# Designing an antibody Fv against the exodeoxyribonuclease VII small subunit

The surface covered by this Fv is largely helical and rich in acidic side chains, interspersed with arginines and a few nonpolar residues, with an N-terminal loop alongside. It belongs to the small subunit of exodeoxyribonuclease VII from Coriobacteriales. All structures and binding effects described here are computed, not measured.

Target sequence: MASKPDTSSYERFSDVTDRLDEIVAAVRDKGTSLERSLDLFDEAIALGTRAVDLVDKVAFSPEERERLVDKS

Starting Fv: VH: QVQLQQPGAELVKPGTSMKLSCKASGYNLALAHIHWVKQRPGQGLEWIGMINFLKGRAKYNENFKSKATLTVDKSSSTAYMQFSSLTSEDSAVYYCVRDDGTPYYYSDYSVYWGQGTTLTVSS VL: DIVLTQSPASLAVSLGQRATISCRASESVTSNGISSLHWYQQKPGQPPKLLIFRASNLQSGIPVRFSGSGSRTDFTLTINPVEADDVATYYCHQNRKLPWTFGSGTKLEIK

Binder residues carry the prefix H: or L: for the heavy or light chain, and target residues have none. Numbering is sequential along each chain. Every variant is made from, and compared with, the parent sequence, meaning the best design so far.

## 1. H:H33D

In CDR-H1, H:H33 hydrogen-bonds to E22, and this variant replaces it with aspartate. Predicted affinity falls sharply, and the mutation is discarded. The modelled complex is too uncertain to assign new contacts. A likely reason is that a carboxylate now faces the negatively charged E22, where histidine can donate a hydrogen bond.

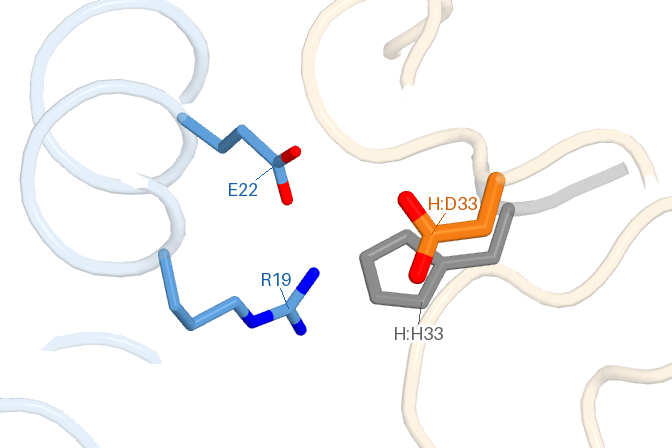
H:H33D beside R19 and E22, with the old side chain in gray, the new one in orange and target residues in blue. Dashes in these pictures mark polar contacts in a single prediction; the description keeps to bonds found in a majority of the models.

## 2. L:I34V

L:I34 in CDR-L1 only grazes S3 and K4. Shortening it to valine leaves predicted affinity about the same, so isoleucine stays. Valine makes no consistent target contact, suggesting that the original touch contributes little.

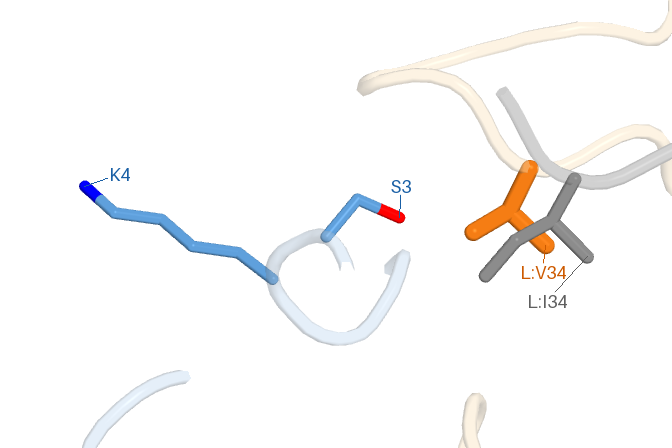
L:I34V shown with S3 and K4.

## 3. H:Y106S

This mutation removes a CDR-H3 tyrosine that hydrogen-bonds to R36 and D39 and rests against D39. Predicted affinity rises, and the variant becomes the parent sequence. Serine has no persistent contact with the target, and neighboring H:Y105 also loses its hold on D39. These losses do not explain the gain, although a small side chain might let the loop settle with less strain.

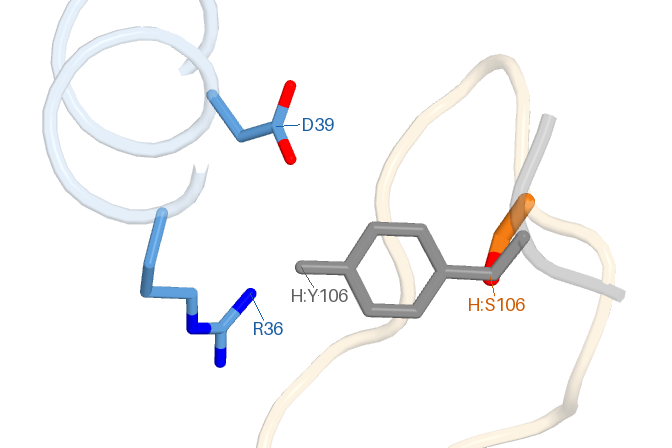
H:Y106S shown with R36 and D39.

## 4. H:D108G

H:D108, also in CDR-H3, has no lasting target contact. Changing it to glycine has a neutral predicted effect and is not carried forward. Glycine likewise stays clear of the target, while H:P103 gains contact with P5 and H:Y104 loses contact with K4. The aspartate appears to matter little here.

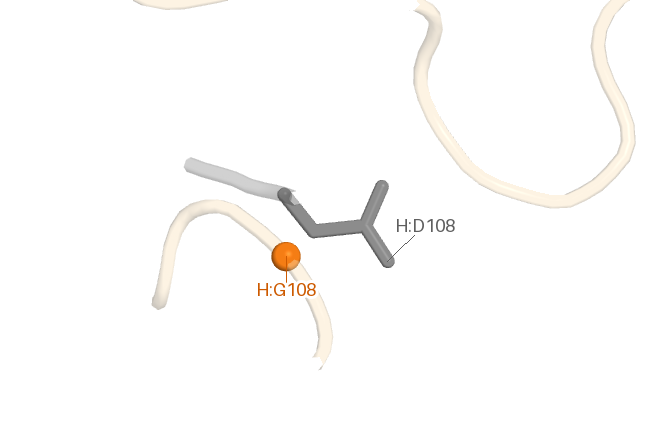
H:D108G, with no target residue near enough to be drawn.

## 5. L:L98I

In CDR-L3, L:L98 brushes E11 and is exchanged for its isomer, isoleucine. Predicted affinity hardly moves, and the parent sequence stands. The new residue touches E11 just as lightly, probably too lightly for side-chain branching to matter.

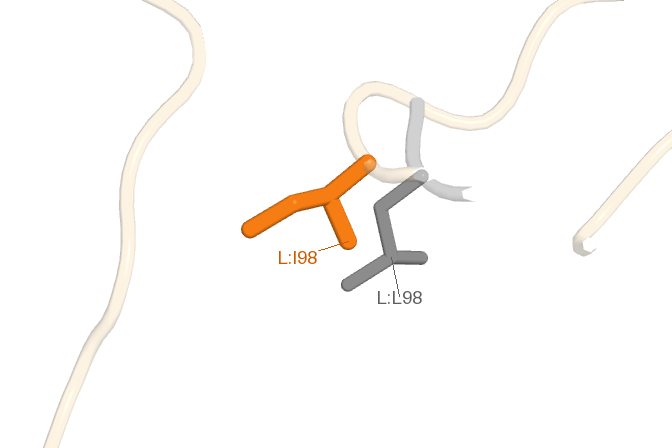
L:L98I, with no target residue close enough to appear.

## 6. H:N52K

Lysine replaces H:N52, a CDR-H2 residue that hydrogen-bonds to D18 and E22. The mutation is predicted to improve binding and joins H:Y106S in the parent sequence. H:K52 forms salt bridges with D15 and D18 and lies against D18. A long, positive side chain plausibly suits this acidic helix face better than a short, neutral amide. Elsewhere, H:N28 meets A26, and H:Y104 gains contact with A2 and a hydrogen bond to the S3 backbone.

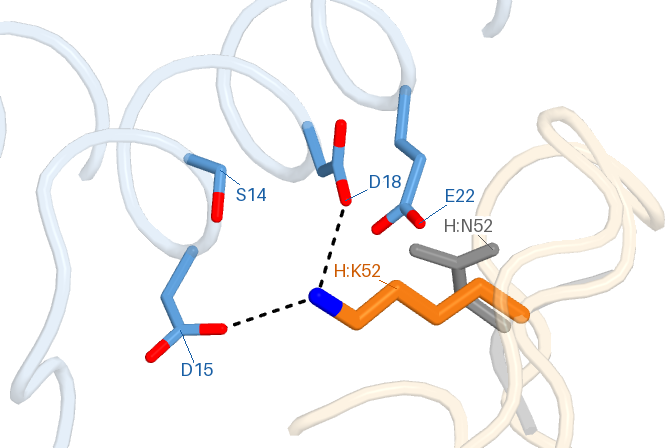
H:N52K shown with S14, D15, D18 and E22.

## 7. H:H33Y

Here H:H33, the hydrogen-bond partner of E22, becomes tyrosine. Predicted affinity is lower, so histidine is retained. Tyrosine still hydrogen-bonds to E22 and also presses against it, while H:K55 gains contact with D18 and H:Y104 loses A2. Taken with H:H33D, this suggests that the site favors a compact donor, and that keeping the hydrogen bond is not enough if the ring is larger.

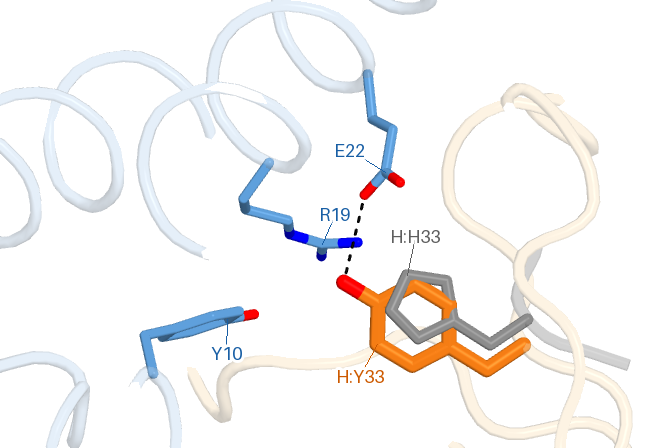
H:H33Y shown with Y10, R19 and E22.

## 8. H:P103T

H:P103 in CDR-H3 makes only glancing contact with D39 in the current parent sequence. With threonine in its place, predicted affinity is essentially unchanged, and proline stays. Threonine does not reliably reach the target. H:Y105 loses a D39 hydrogen bond that had re-formed in the parent sequence, while L:N32 gains one to the K4 backbone. Such shifts may offset each other.

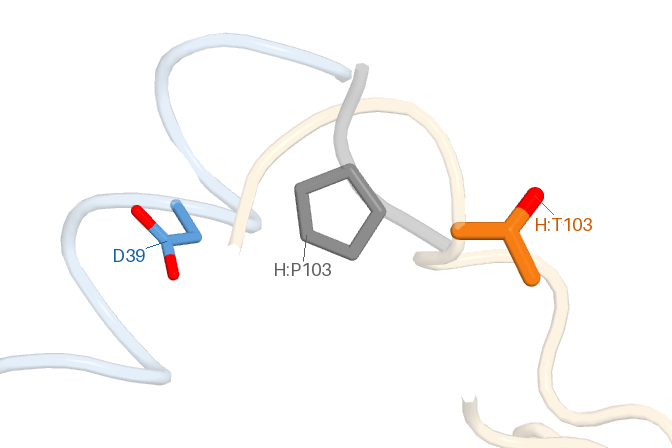
H:P103T shown with D39.

## 9. H:T102P

The adjacent H:T102, which has no regular target partner, is changed to proline. The predicted effect is negligible, and the mutation is dropped. Proline skims R19, R36 and E43. Among other shifts, H:Y105 meets D42 and H:N28 loses its hydrogen bond to R36. The loop seems to tolerate a more rigid residue without profiting from it.

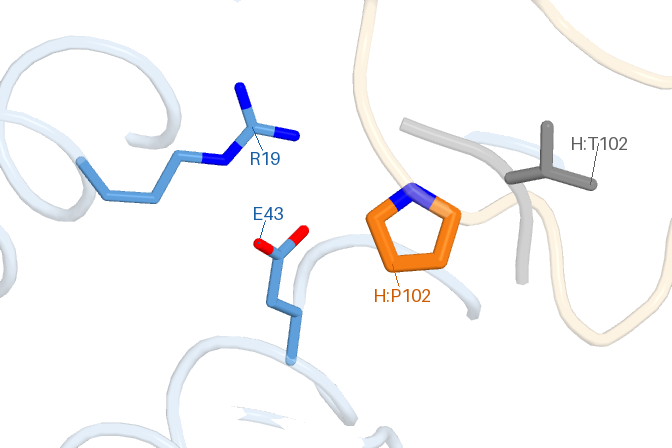
H:T102P shown with R19 and E43.

## 10. L:R96H

L:R96 in CDR-L3 hydrogen-bonds to S8. Substituting histidine gives similar predicted affinity, so the parent sequence keeps arginine. Histidine instead lies against D6 and hydrogen-bonds to it, while L:S31 loses its own hydrogen bond to D6. This looks like an even trade of polar partners along the target's N-terminal loop.

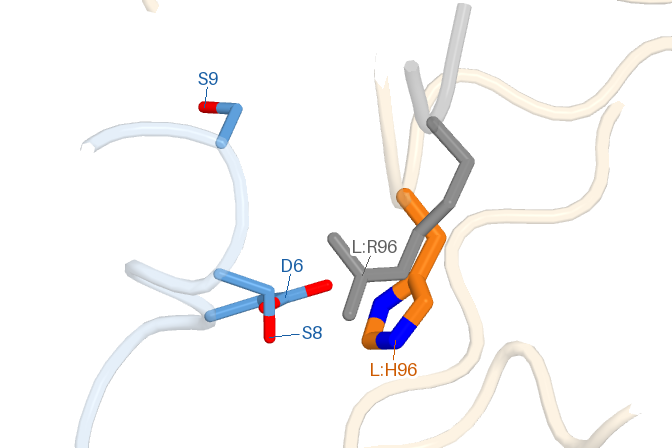
L:R96H shown with D6, S8 and S9.

## 11. H:G101Y

H:G101 in CDR-H3 just reaches R19, and this variant gives it a tyrosine side chain. The change is predicted to destabilize the complex and is rejected. Tyrosine hydrogen-bonds to S9, sits against Y10 and R19, and bonds to R19 through its backbone. However, H:K55 loses its salt bridge to D18 and H:Y104 its hydrogen bond to the S3 backbone. The added bulk, or the loss of glycine's flexibility, may disturb the surrounding fit.

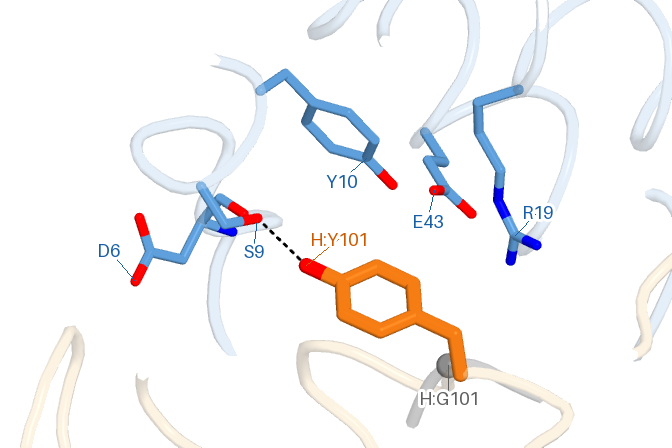
H:G101Y shown with D6, S9, Y10, R19 and E43.

## 12. H:N28T

Threonine replaces H:N28 in CDR-H1, which hydrogen-bonds to D29, T32 and R36 and contacts A26. Predicted affinity holds roughly level, and asparagine remains. Threonine engages only D29, but H:A30 now nestles against A25 and A26, and H:L54 against A25. This nonpolar contact may compensate for the lost hydrogen bonds.

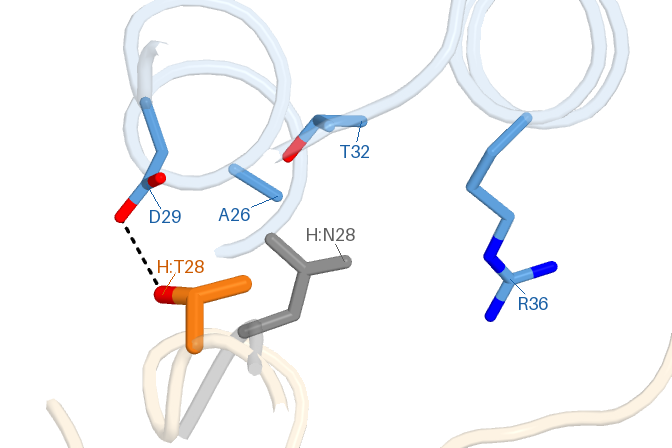
H:N28T shown with A26, D29, T32 and R36.

## 13. H:L31V

H:L31 in CDR-H1 fits against E22, I23, A26 and L40, and its backbone hydrogen-bonds to R19. Mutation to valine is predicted to impair binding, so leucine is kept. Valine preserves the backbone bond and the E22 contact but no longer reaches I23, A26 or L40. The shorter side chain probably leaves this hydrophobic patch underfilled.

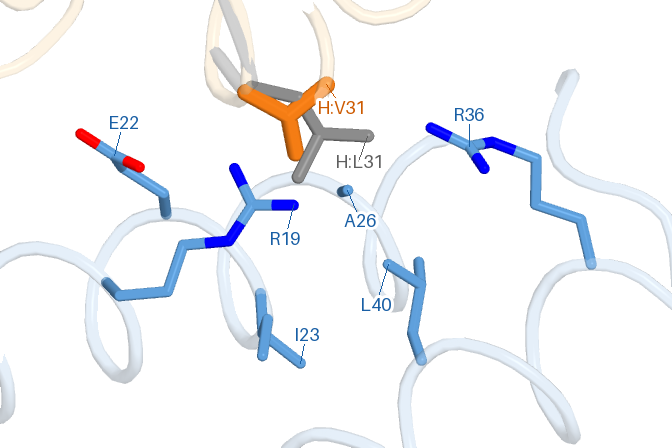
H:L31V shown with R19, E22, I23, A26, R36 and L40.

## 14. H:K59D

This mutation reverses the charge of H:K59 in CDR-H2, which forms a salt bridge with D15. Predicted affinity is higher, and the variant becomes the parent sequence. Aspartate forms a salt bridge with R12, although it lies near the like-charged D15, and H:K52 is now close to R12. Since H:K52 already pairs with D15, the old lysine may be redundant, making a partner for R12 more useful. The mutation is tested only with H:K52 present.

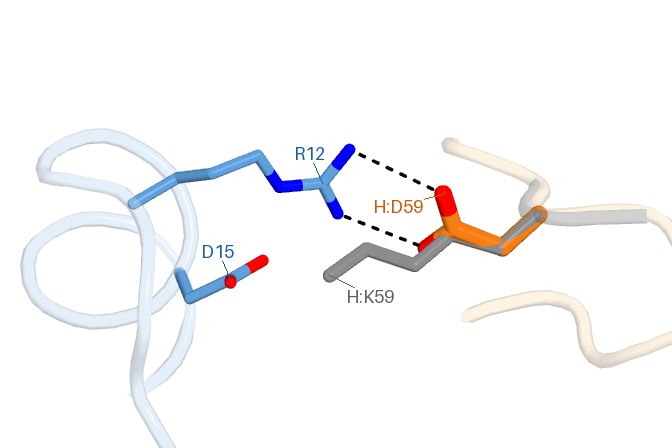
H:K59D shown with R12 and D15.

## 15. L:I34L

L:I34 now rests against A2 and D6, and this variant changes it to leucine. Predicted affinity shows no real difference, so the parent sequence is kept. Leucine retains only the D6 contact. As with valine, the exact aliphatic shape seems unimportant here.

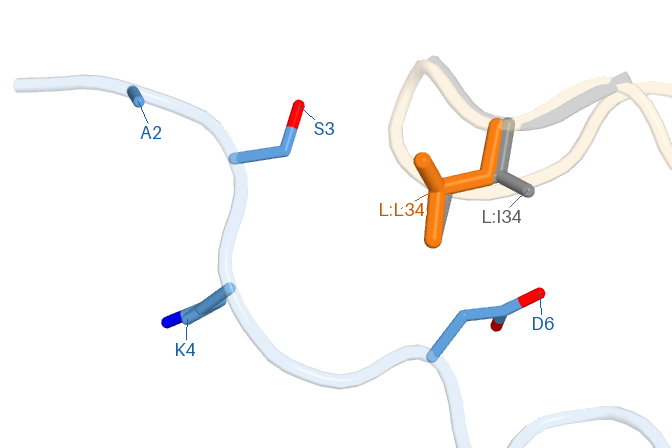
L:I34L shown with A2, S3, K4 and D6.

## The resulting design

The best design combines H:Y106S, H:N52K and H:K59D. Its predicted affinity is much higher than that of the starting Fv, and its interface is modelled with confidence.

Final Fv: VH: QVQLQQPGAELVKPGTSMKLSCKASGYNLALAHIHWVKQRPGQGLEWIGMIKFLKGRADYNENFKSKATLTVDKSSSTAYMQFSSLTSEDSAVYYCVRDDGTPYYSSDYSVYWGQGTTLTVSS VL: DIVLTQSPASLAVSLGQRATISCRASESVTSNGISSLHWYQQKPGQPPKLLIFRASNLQSGIPVRFSGSGSRTDFTLTINPVEADDVATYYCHQNRKLPWTFGSGTKLEIK

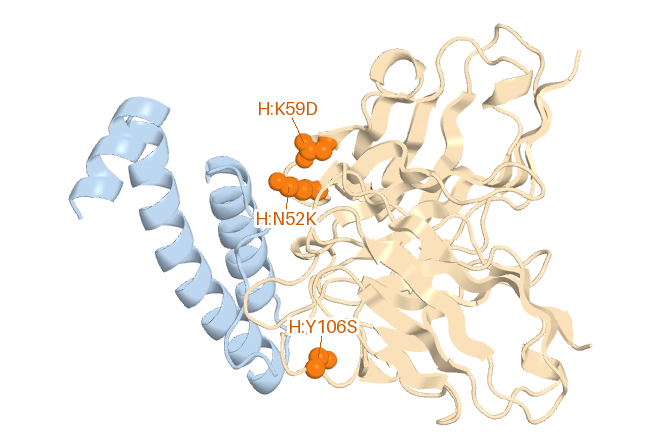
The whole final complex, with the target in pale blue, the binder in pale orange and side chains that differ from the start as orange spheres.

## What this target wants from a binder

The predictions favor charges matched to individual target residues. H:K52, H:K55 and H:R57 place positive groups along D15, D18 and D21, while an aspartate at H:59 pairs with R12 when H:K52 is present. In CDR-H1, they favor histidine at H:33 for E22, and leucine at H:31 to reach I23, A26 and L40.

In CDR-H3, the small residues H:G101 and H:S106 are preferred to tyrosine. H:Y104 and H:Y105 contact the N-terminal loop and D39, respectively, though neither is tested by mutation. The light-chain positions tried tolerate modest changes without predicted gain.

The changes to avoid are an acid or a larger ring at H:33, a shorter side chain at H:31, and bulk at H:101 or H:106. Extra contacts alone do not ensure higher predicted affinity.